# Interface Mutations in an Antibody Fv against the Cell Division Protein ZapA

The target is the cell division protein ZapA from Carnobacteriaceae.

Target sequence: MSKGKIRYKTTIAGRPYTIIGARPEEHMRSVSKMVNEQMQQIESLSKGLDPERRAVLVAVNAVSDQIEMQIQLDAMQKKVAELEKKLQKDQESKINEEQIPE

Starting design, an antibody Fv with VH and VL each numbered sequentially from its first residue: VH: EVQLLQSGAELVRPGALVKLSCKASGFPLIFPYIHWVKQRPEQGLEWFGWIVIALGIGIYDPKFQGKASITADTSSNTAYLQLSSLTSEDTAVYYCAGSLGSYGNLRYWGQGTSVTVSS VL: DVLMTQTPLSLPVSLGDQASISCRSSQSLENVIGLNYLEWYLQKPGQSPKLLIYKASIRASGVPDRFSGSGSGTDFTLKISRVEAEDLGVYYCFQALKLPYTFGGGTKLEIK

Folding the sequences together gives this model.
Amino acid sequence: MSKGKIRYKTTIAGRPYTIIGARPEEHMRSVSKMVNEQMQQIESLSKGLDPERRAVLVAVNAVSDQIEMQIQLDAMQKKVAELEKKLQKDQESKINEEQIPE
Amino acid sequence: EVQLLQSGAELVRPGALVKLSCKASGFPLIFPYIHWVKQRPEQGLEWFGWIVIALGIGIYDPKFQGKASITADTSSNTAYLQLSSLTSEDTAVYYCAGSLGSYGNLRYWGQGTSVTVSS
Amino acid sequence: DVLMTQTPLSLPVSLGDQASISCRSSQSLENVIGLNYLEWYLQKPGQSPKLLIYKASIRASGVPDRFSGSGSGTDFTLKISRVEAEDLGVYYCFQALKLPYTFGGGTKLEIK
Repeated sequence: MSKGKIRYKTTIAGRPYTIIGARPEEHMRSVSKMVNEQMQQIESLSKGLDPERRAVLVAVNAVSDQIEMQIQLDAMQKKVAELEKKLQKDQESKINEEQIPE
Repeated sequence: EVQLLQSGAELVRPGALVKLSCKASGFPLIFPYIHWVKQRPEQGLEWFGWIVIALGIGIYDPKFQGKASITADTSSNTAYLQLSSLTSEDTAVYYCAGSLGSYGNLRYWGQGTSVTVSS
Repeated sequence: DVLMTQTPLSLPVSLGDQASISCRSSQSLENVIGLNYLEWYLQKPGQSPKLLIYKASIRASGVPDRFSGSGSGTDFTLKISRVEAEDLGVYYCFQALKLPYTFGGGTKLEIK
């Protein structure tokens, strides 16, 4: 086993798991809560799915949400870059002489 | 460009069965979610499920169990809504809507399919 | 099911006015990391709904900045700073945290 990893013990959909990774315990607690929330909600609304298919659906949801968040992040980064250019341009057009700040 | 193209209007009798289609194209991801939304005449919107076309797996509101079936055909990238045992309460416009994730964000909408159940 | 209550049901305005629409949910729409899964849609006459705001306050692509959303937990507000004719129609709030997802009853924005 690699060193520097932690063992996080949790229950997901009523079954015990030990998750091994480099993430802090608080991060793993949040992940477990979110996975459990989605498993519970889908269970009541997917009565024709066996547990394996429900878990696949949760995984698809998580990856799809990650990709959507990355798209949003890229859009926000572009917006910030445009605003920074506009601010620099406005400052340059309004300053004729330099003064030593006090 | 993302498009959702829905099938044409339906005029059907009570007790009949109808199958509506929603063809998806141009999505930037391989796992688009197709949601179904009902709007009765002069009434609000009611969400009742989604499906991931690529997997043929979805969920729906249990209030529609036995009334509605949501399915998909991966090869044609088409989602289907089948309504059975039709009554006047099923008269509505049925929209399909697309999202890239599971938590709403319904960015893309079909034009709607009008279903009229007349006795 | 999460009940979504919108007020007012009808909101008559003059062009250029500010408009404010309220949405209340019967349960918190805040997830475990503090994100609020509340959305706003506009349905113009004869058209499909259109996404305006998601995550309570983030404008969807192409939505003018005169639209703004705010609120958290169970209380949310959509504001339109200067109403234009193209803004007329029915506004719906929508919760996308707890299945089944649910819409509010709608608020019709119309000219006085």

Every effect on binding described here, like every structure, comes from computational prediction and not from a laboratory measurement.

## The CDR-H3 edge near E68

The first mutant carries a single mutation, VH R107Q, at the end of CDR-H3. It is a better predicted binder than the starting design, so it becomes the current lead. In the starting design, VH R107 makes only slight contact with target E68 and Q72. VH Q107 keeps the light touch on E68 and loses the one on Q72. The mutation trades a long, positively charged side chain for a shorter, neutral one. Since E68 is acidic, charge alone would seem to favor the arginine, and the contacts do not explain the gain.

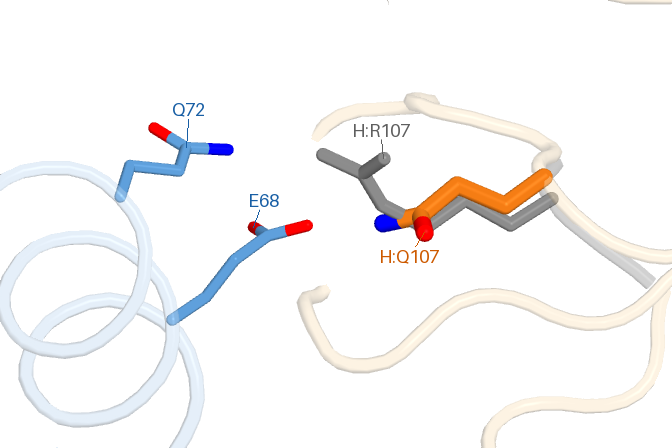
VH R107Q near target residues E68 and Q72, with the old side chain in gray, the new one in orange and the target in blue. In every panel, a dashed line is a polar contact in that particular model; only those that persist from model to model count as bonds in the text.

## The heavy-chain loops over V60, N61 and D65

The next mutant combines VH Y33P in CDR-H1, VH G58V in CDR-H2 and VH S102T in CDR-H3. It is predicted to bind far worse than the current lead, which stays as it was. In the lead, VH Y33 hydrogen-bonds to target N61 and lies against N61 and S64. VH S102 packs against N61 and hydrogen-bonds to D65 through both its backbone and its side chain, while VH G58 only grazes S46. The model does not place the new side chains reliably, so their contacts cannot be read. Proline has no hydroxyl with which to replace the tyrosine's hydrogen bond, which probably contributes to the loss, but the mutations are not separated here.

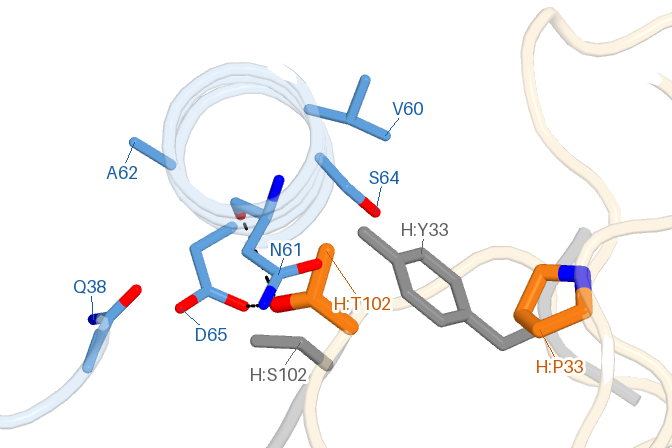
VH Y33P and S102T near target residues Q38, V60, N61, A62, S64 and D65.

Another mutant joins VH Y33R in CDR-H1, VH L55R in CDR-H2 and VH Y103H in CDR-H3. Predicted binding is far weaker than for the current lead, and none of the three is kept. Before the change, VH Y33 holds N61 and S64 as described, VH L55 packs against target V60, and VH Y103 hydrogen-bonds to Q38 while resting on D65. The positions of the replacements are too uncertain to interpret. A likely part of the problem is that L55R sets a charged side chain against the greasy V60, though the share of each mutation remains unknown.

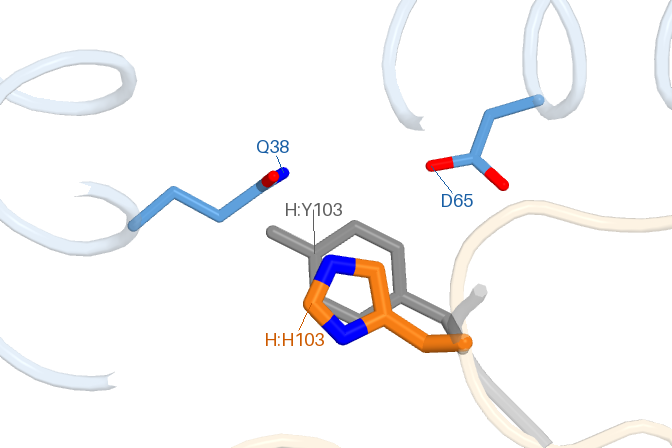
VH Y103H laid onto the pose of the earlier design, near target residues Q38 and D65.

The following mutant brings together VH L29F in CDR-H1, VH Y103R in CDR-H3 and VL L35I in CDR-L1. It is predicted to bind more tightly than the current lead and takes its place, with all three mutations carried forward. VH L29 packs against target I67, whereas VH F29 covers both I67 and I71. Elsewhere contacts thin out: VH R103 gives up the hydrogen bond to Q38 and only brushes Q38, Q41 and D65, VL I35 loses a faint contact with M69, and VH N105 no longer hydrogen-bonds to E68. The broader nonpolar cover from phenylalanine is the most plausible source of the gain, but no mutant isolates it.

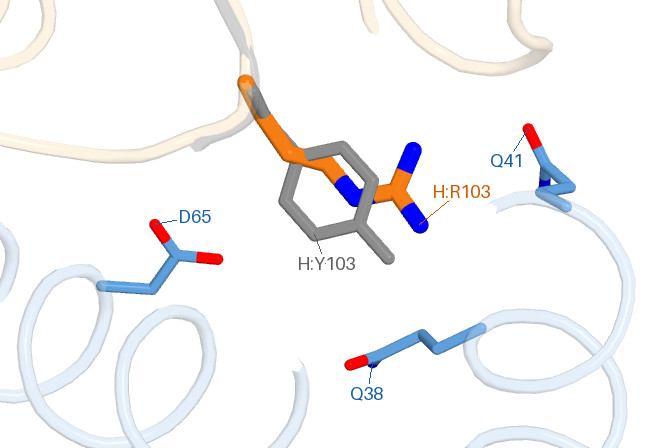
VH Y103R near target residues Q38, Q41 and D65.

## VH S102 and the light-chain contacts

VH S102G is tested alone, in the middle of CDR-H3. This mutant is a far poorer predicted binder than the current lead, which is retained. VH S102 packs against target N61 and hydrogen-bonds to D65 from its backbone and its side chain; VH G102 has no lasting contact with the target at all. Glycine lacks the hydroxyl and so cannot make the side-chain hydrogen bond, and the backbone one disappears with it. Because nothing else changes, the predicted loss belongs to this position.

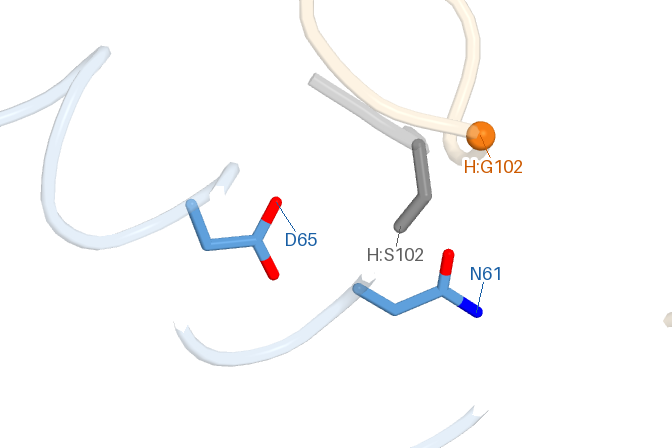
VH S102G near target residues N61 and D65.

In the next mutant, VH S102N is accompanied by VL Y54V, in the framework, and VL I58Y, in CDR-L2. It is predicted to weaken binding greatly, and the current lead does not change. The lead's VH S102 makes the contacts with N61 and D65 already described, VL Y54 packs against target Q72, and VL I58 packs against M76. None of the new side chains has a dependable modelled position. Asparagine is polar like serine but bulkier, so its size may be what fails to suit the site beside D65; the light-chain mutations could be equally responsible.

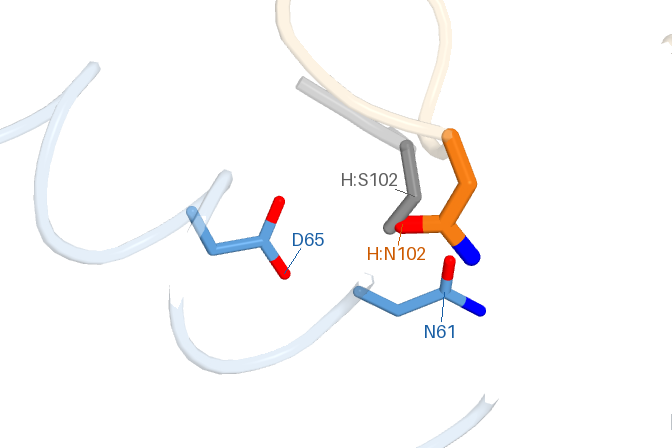
VH S102N near target residues N61 and D65.

VL Y37S is a single mutation in CDR-L1. Compared with the current lead, predicted binding is much weaker, so VL Y37 remains. This tyrosine makes no more than a glancing contact with target M69, and the serine's placement is uncertain. The mutation replaces a large aromatic side chain with a small polar one, but so slight a contact does not account for so large a predicted loss. The position evidently matters to the model for reasons the contacts do not show.

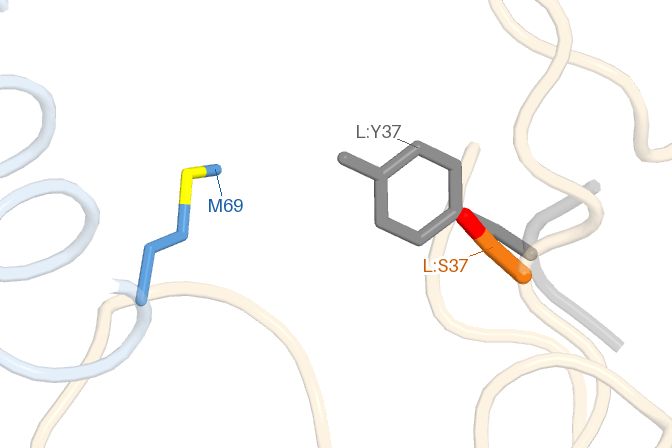
VL Y37S near target residue M69.

## CDR-H1 and CDR-H2 along the helices

VH F29Y and VH Y33E, both in CDR-H1, are combined with VH I57M in CDR-H2. The mutant is predicted to bind far more weakly than the current lead and is set aside. VH F29 sits on target I67 and I71, but VH Y29 keeps no steady contact. VH E33 loses the hydrogen bond to N61 and the contact with S64, leaving a faint touch on N61. VH I57 packs against L49 and L57; VH M57 shifts to R53, V56 and L57. Around them, VH L55 comes away from V60, VH L100 from E68 and VL V32 from S30, while VH N105 gains a hydrogen bond to E68. The added hydroxyl at position 29 probably suits the isoleucines poorly, although the mutations cannot be ranked against one another.

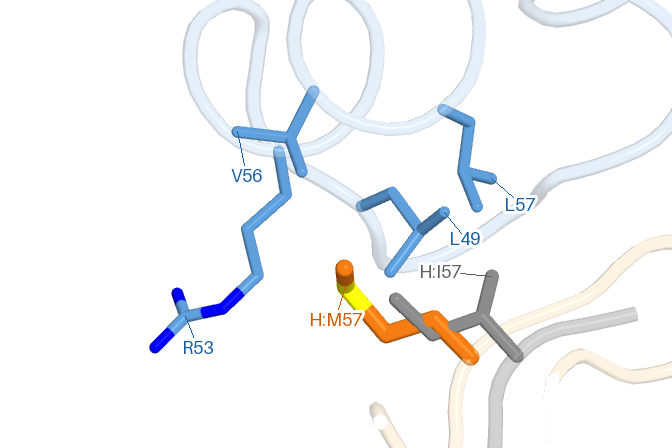
VH I57M near target residues L49, R53, V56 and L57.

A further mutant carries VH I59V in CDR-H2, VH S102T in CDR-H3 and VL L99K in CDR-L3. It is a far poorer predicted binder, and the current lead stands. VH I59 packs against target L45. VL L99 also packs there and against Q41, to which its backbone hydrogen-bonds, and VH S102 holds N61 and D65. The modelled positions of the new residues are not reliable enough to describe. Lysine brings a positive charge to the nonpolar L45, a probable handicap, but the result belongs to the combination.

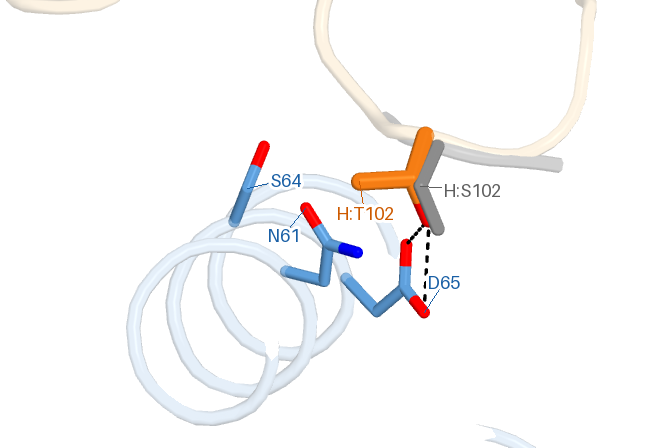
VH S102T near target residues N61, S64 and D65.

VH I57V, in CDR-H2, stands alone in the next mutant. Its predicted binding is about the same as that of the current lead, which is kept. Both the isoleucine and the valine pack against target L49 and L57. Valine is slightly smaller but just as nonpolar, which is probably why the model registers little difference.

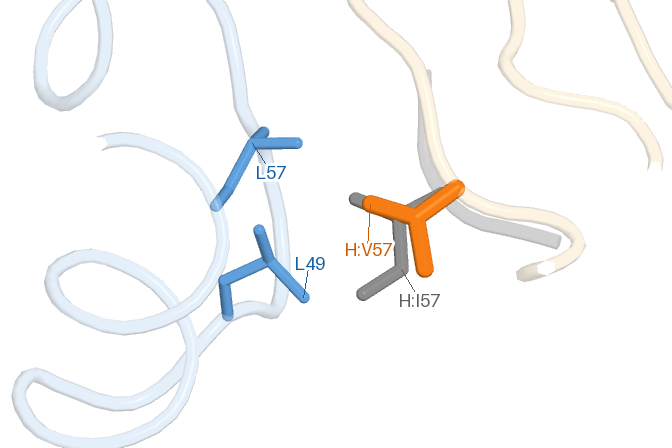
VH I57V near target residues L49 and L57.

## CDR-L3 and the contacts around L45

VL Y101F, in CDR-L3, is likewise made alone. It leaves predicted binding essentially unchanged, and the current lead is not replaced. Neither the tyrosine nor the phenylalanine has a steady contact with the target, so losing the hydroxyl costs nothing visible at the interface. VH R103 does pick up a hydrogen bond to target Q41, yet this brings no clear predicted benefit.

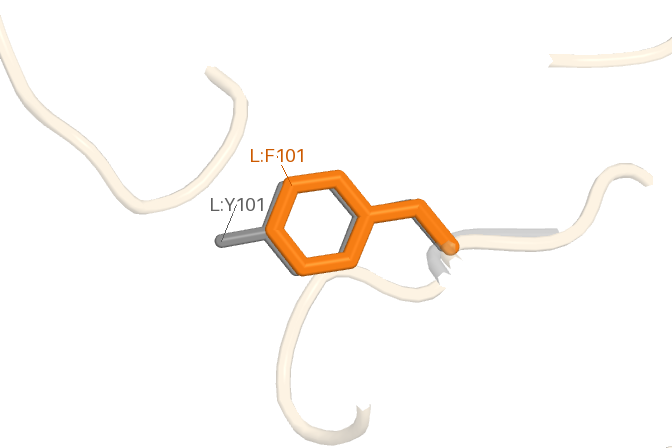
VL Y101F, with no target residue close enough to be drawn.

The next mutant unites VH F29L in CDR-H1, VH I59N in CDR-H2 and VH G101S in CDR-H3. It is predicted to bind far worse than the current lead, and its mutations are dropped. In the lead, VH F29 covers target I67 and I71, VH I59 packs against L45, and VH G101 lightly touches S64, D65 and E68. The replacements cannot be placed with confidence. I59N offers a polar amide to a leucine, a likely mismatch, while F29L returns to the smaller side chain of the starting design; their separate effects are unresolved.

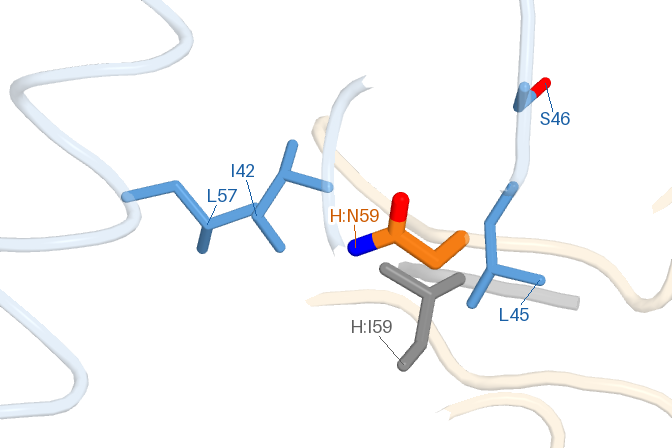
VH I59N near target residues I42, L45, S46 and L57.

VL P100Q and VL Y101F, neighbors in CDR-L3, form the next mutant. It is predicted to strengthen binding relative to the current lead, and both mutations are carried forward. VL P100 just touches target L45, whereas VL Q100 packs against it. In exchange, VL L99 gives up its own packing on L45, and VH W50 gives up its contact with N61. VL F101 still has no steady contact. As Y101F alone makes about no difference, the gain points to P100Q, perhaps through the longer side chain's fuller contact with L45, but a joint effect of the pair is not excluded.

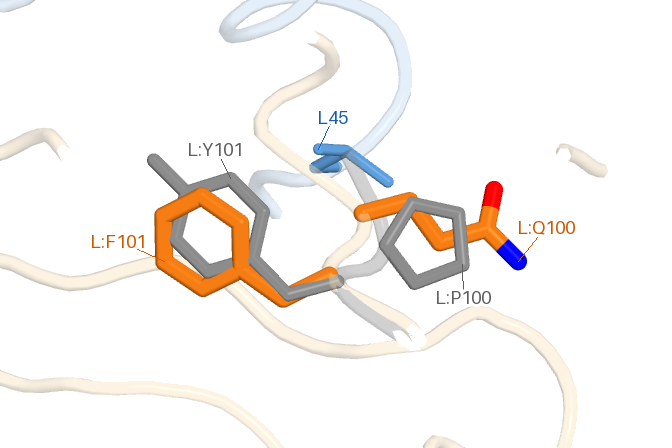
VL P100Q and Y101F near target residue L45.

## N61 and D65 between the heavy-chain loops

VH I57T in CDR-H2 is paired with VH S102N in CDR-H3. Predicted binding is far weaker than in the current lead, which is unchanged. VH I57 now packs against target L49, R53 and L57, and VH S102 keeps its contacts with N61 and D65. Neither new side chain settles into a trustworthy position. Threonine is close to valine in size but carries a hydroxyl, so polarity may count against it among these leucines; the pairing with S102N leaves this open.

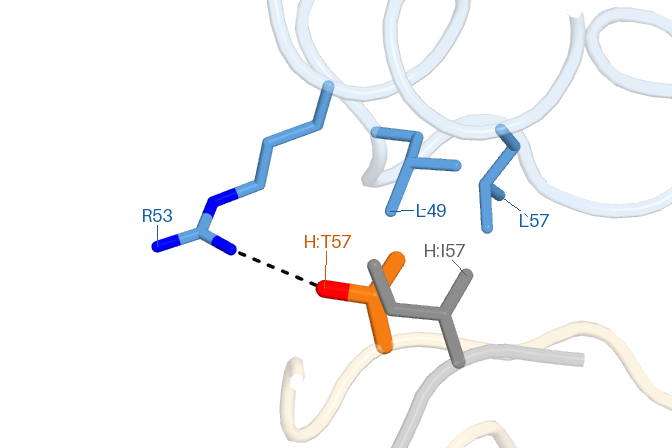
VH I57T near target residues L49, R53 and L57.

Next, VH Y33F in CDR-H1 is combined with VL N31Q and VL Y37F, both in CDR-L1. The mutant is predicted to bind much more weakly, and the current lead remains. VH F33 still packs against target N61 and S64 but loses the hydrogen bond to N61, since phenylalanine has no hydroxyl. VL Q31 touches M34 as faintly as VL N31 does, and VL F37 loses the slight contact with M69. The missing hydrogen bond is the clearest change at the interface, though the light-chain mutations may also contribute.

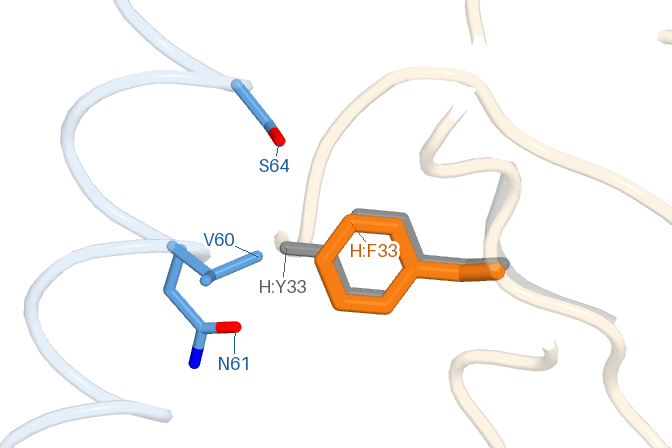
VH Y33F near target residues V60, N61 and S64.

VH S102F is a single mutation in CDR-H3. It makes a far poorer predicted binder than the current lead, so the serine stays. VH F102 packs against target Q38, N61 and D65, a wider contact than the serine's, but the hydrogen bonds to D65 are gone. VH N105 gains one to E68, evidently without making up the difference. A large nonpolar ring beside an acidic residue is a poor substitute for a small hydroxyl, which probably explains much of the loss.

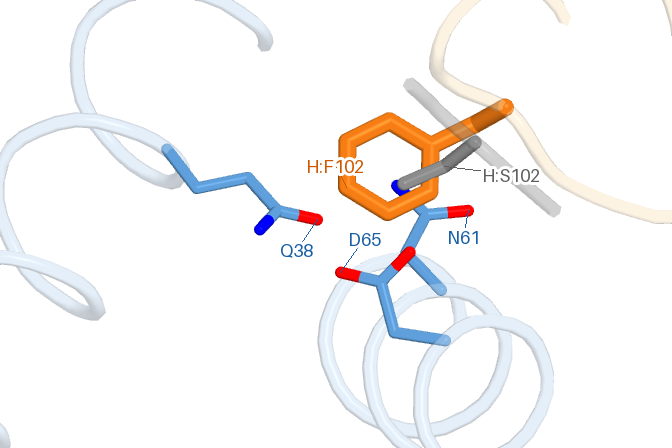
VH S102F near target residues Q38, N61 and D65.

The last lead is therefore the overall best. It differs from the starting design by VH L29F, Y103R and R107Q and by VL L35I, P100Q and Y101F, and it is a far better predicted binder, with moderate confidence in its modelled interface.

Final design: VH: EVQLLQSGAELVRPGALVKLSCKASGFPFIFPYIHWVKQRPEQGLEWFGWIVIALGIGIYDPKFQGKASITADTSSNTAYLQLSSLTSEDTAVYYCAGSLGSRGNLQYWGQGTSVTVSS VL: DVLMTQTPLSLPVSLGDQASISCRSSQSLENVIGINYLEWYLQKPGQSPKLLIYKASIRASGVPDRFSGSGSGTDFTLKISRVEAEDLGVYYCFQALKLQFTFGGGTKLEIK

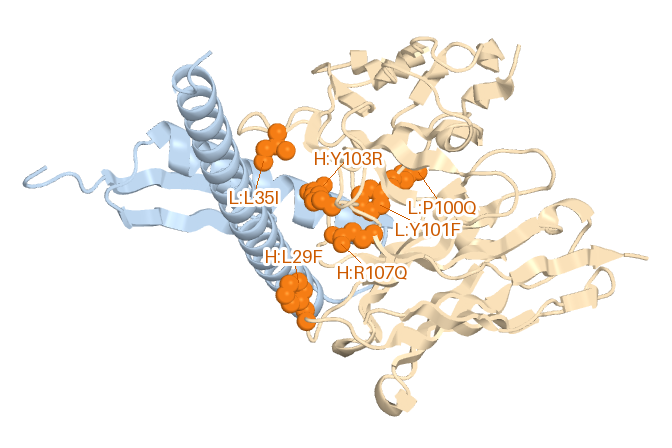
The whole final complex, with the target in pale blue, the binder in pale orange and the side chains that differ from the starting design as orange spheres.

## What this target wants from a binder

The predictions favor a small hydroxyl side chain at VH 102, beside target N61 and D65. Glycine and phenylalanine each fail there alone, and threonine and asparagine appear only in mutants with large predicted losses. At VH 33 they favor tyrosine, which combines packing on N61 and S64 with a hydrogen bond to N61. Proline, arginine, glutamate and phenylalanine all accompany heavy losses, though never in isolation.

Along the nonpolar helix faces, the predictions favor greasy side chains: phenylalanine at VH 29 over I67 and I71, leucine at VH 55 over V60, and isoleucine at VH 59 over L45. VH 57 accepts isoleucine or valine near L49 and L57. Charged or polar replacements at these positions are best avoided, with the caution that they were tested only in combinations.

In VL, the predictions favor keeping Y37, despite its slight contact, and L99, which meets Q41 and L45. Glutamine at VL 100 looks favorable beside L45, while VL 101 tolerates tyrosine or phenylalanine. At the CDR-H3 edge, glutamine is preferred to arginine at VH 107, for reasons the contacts leave open.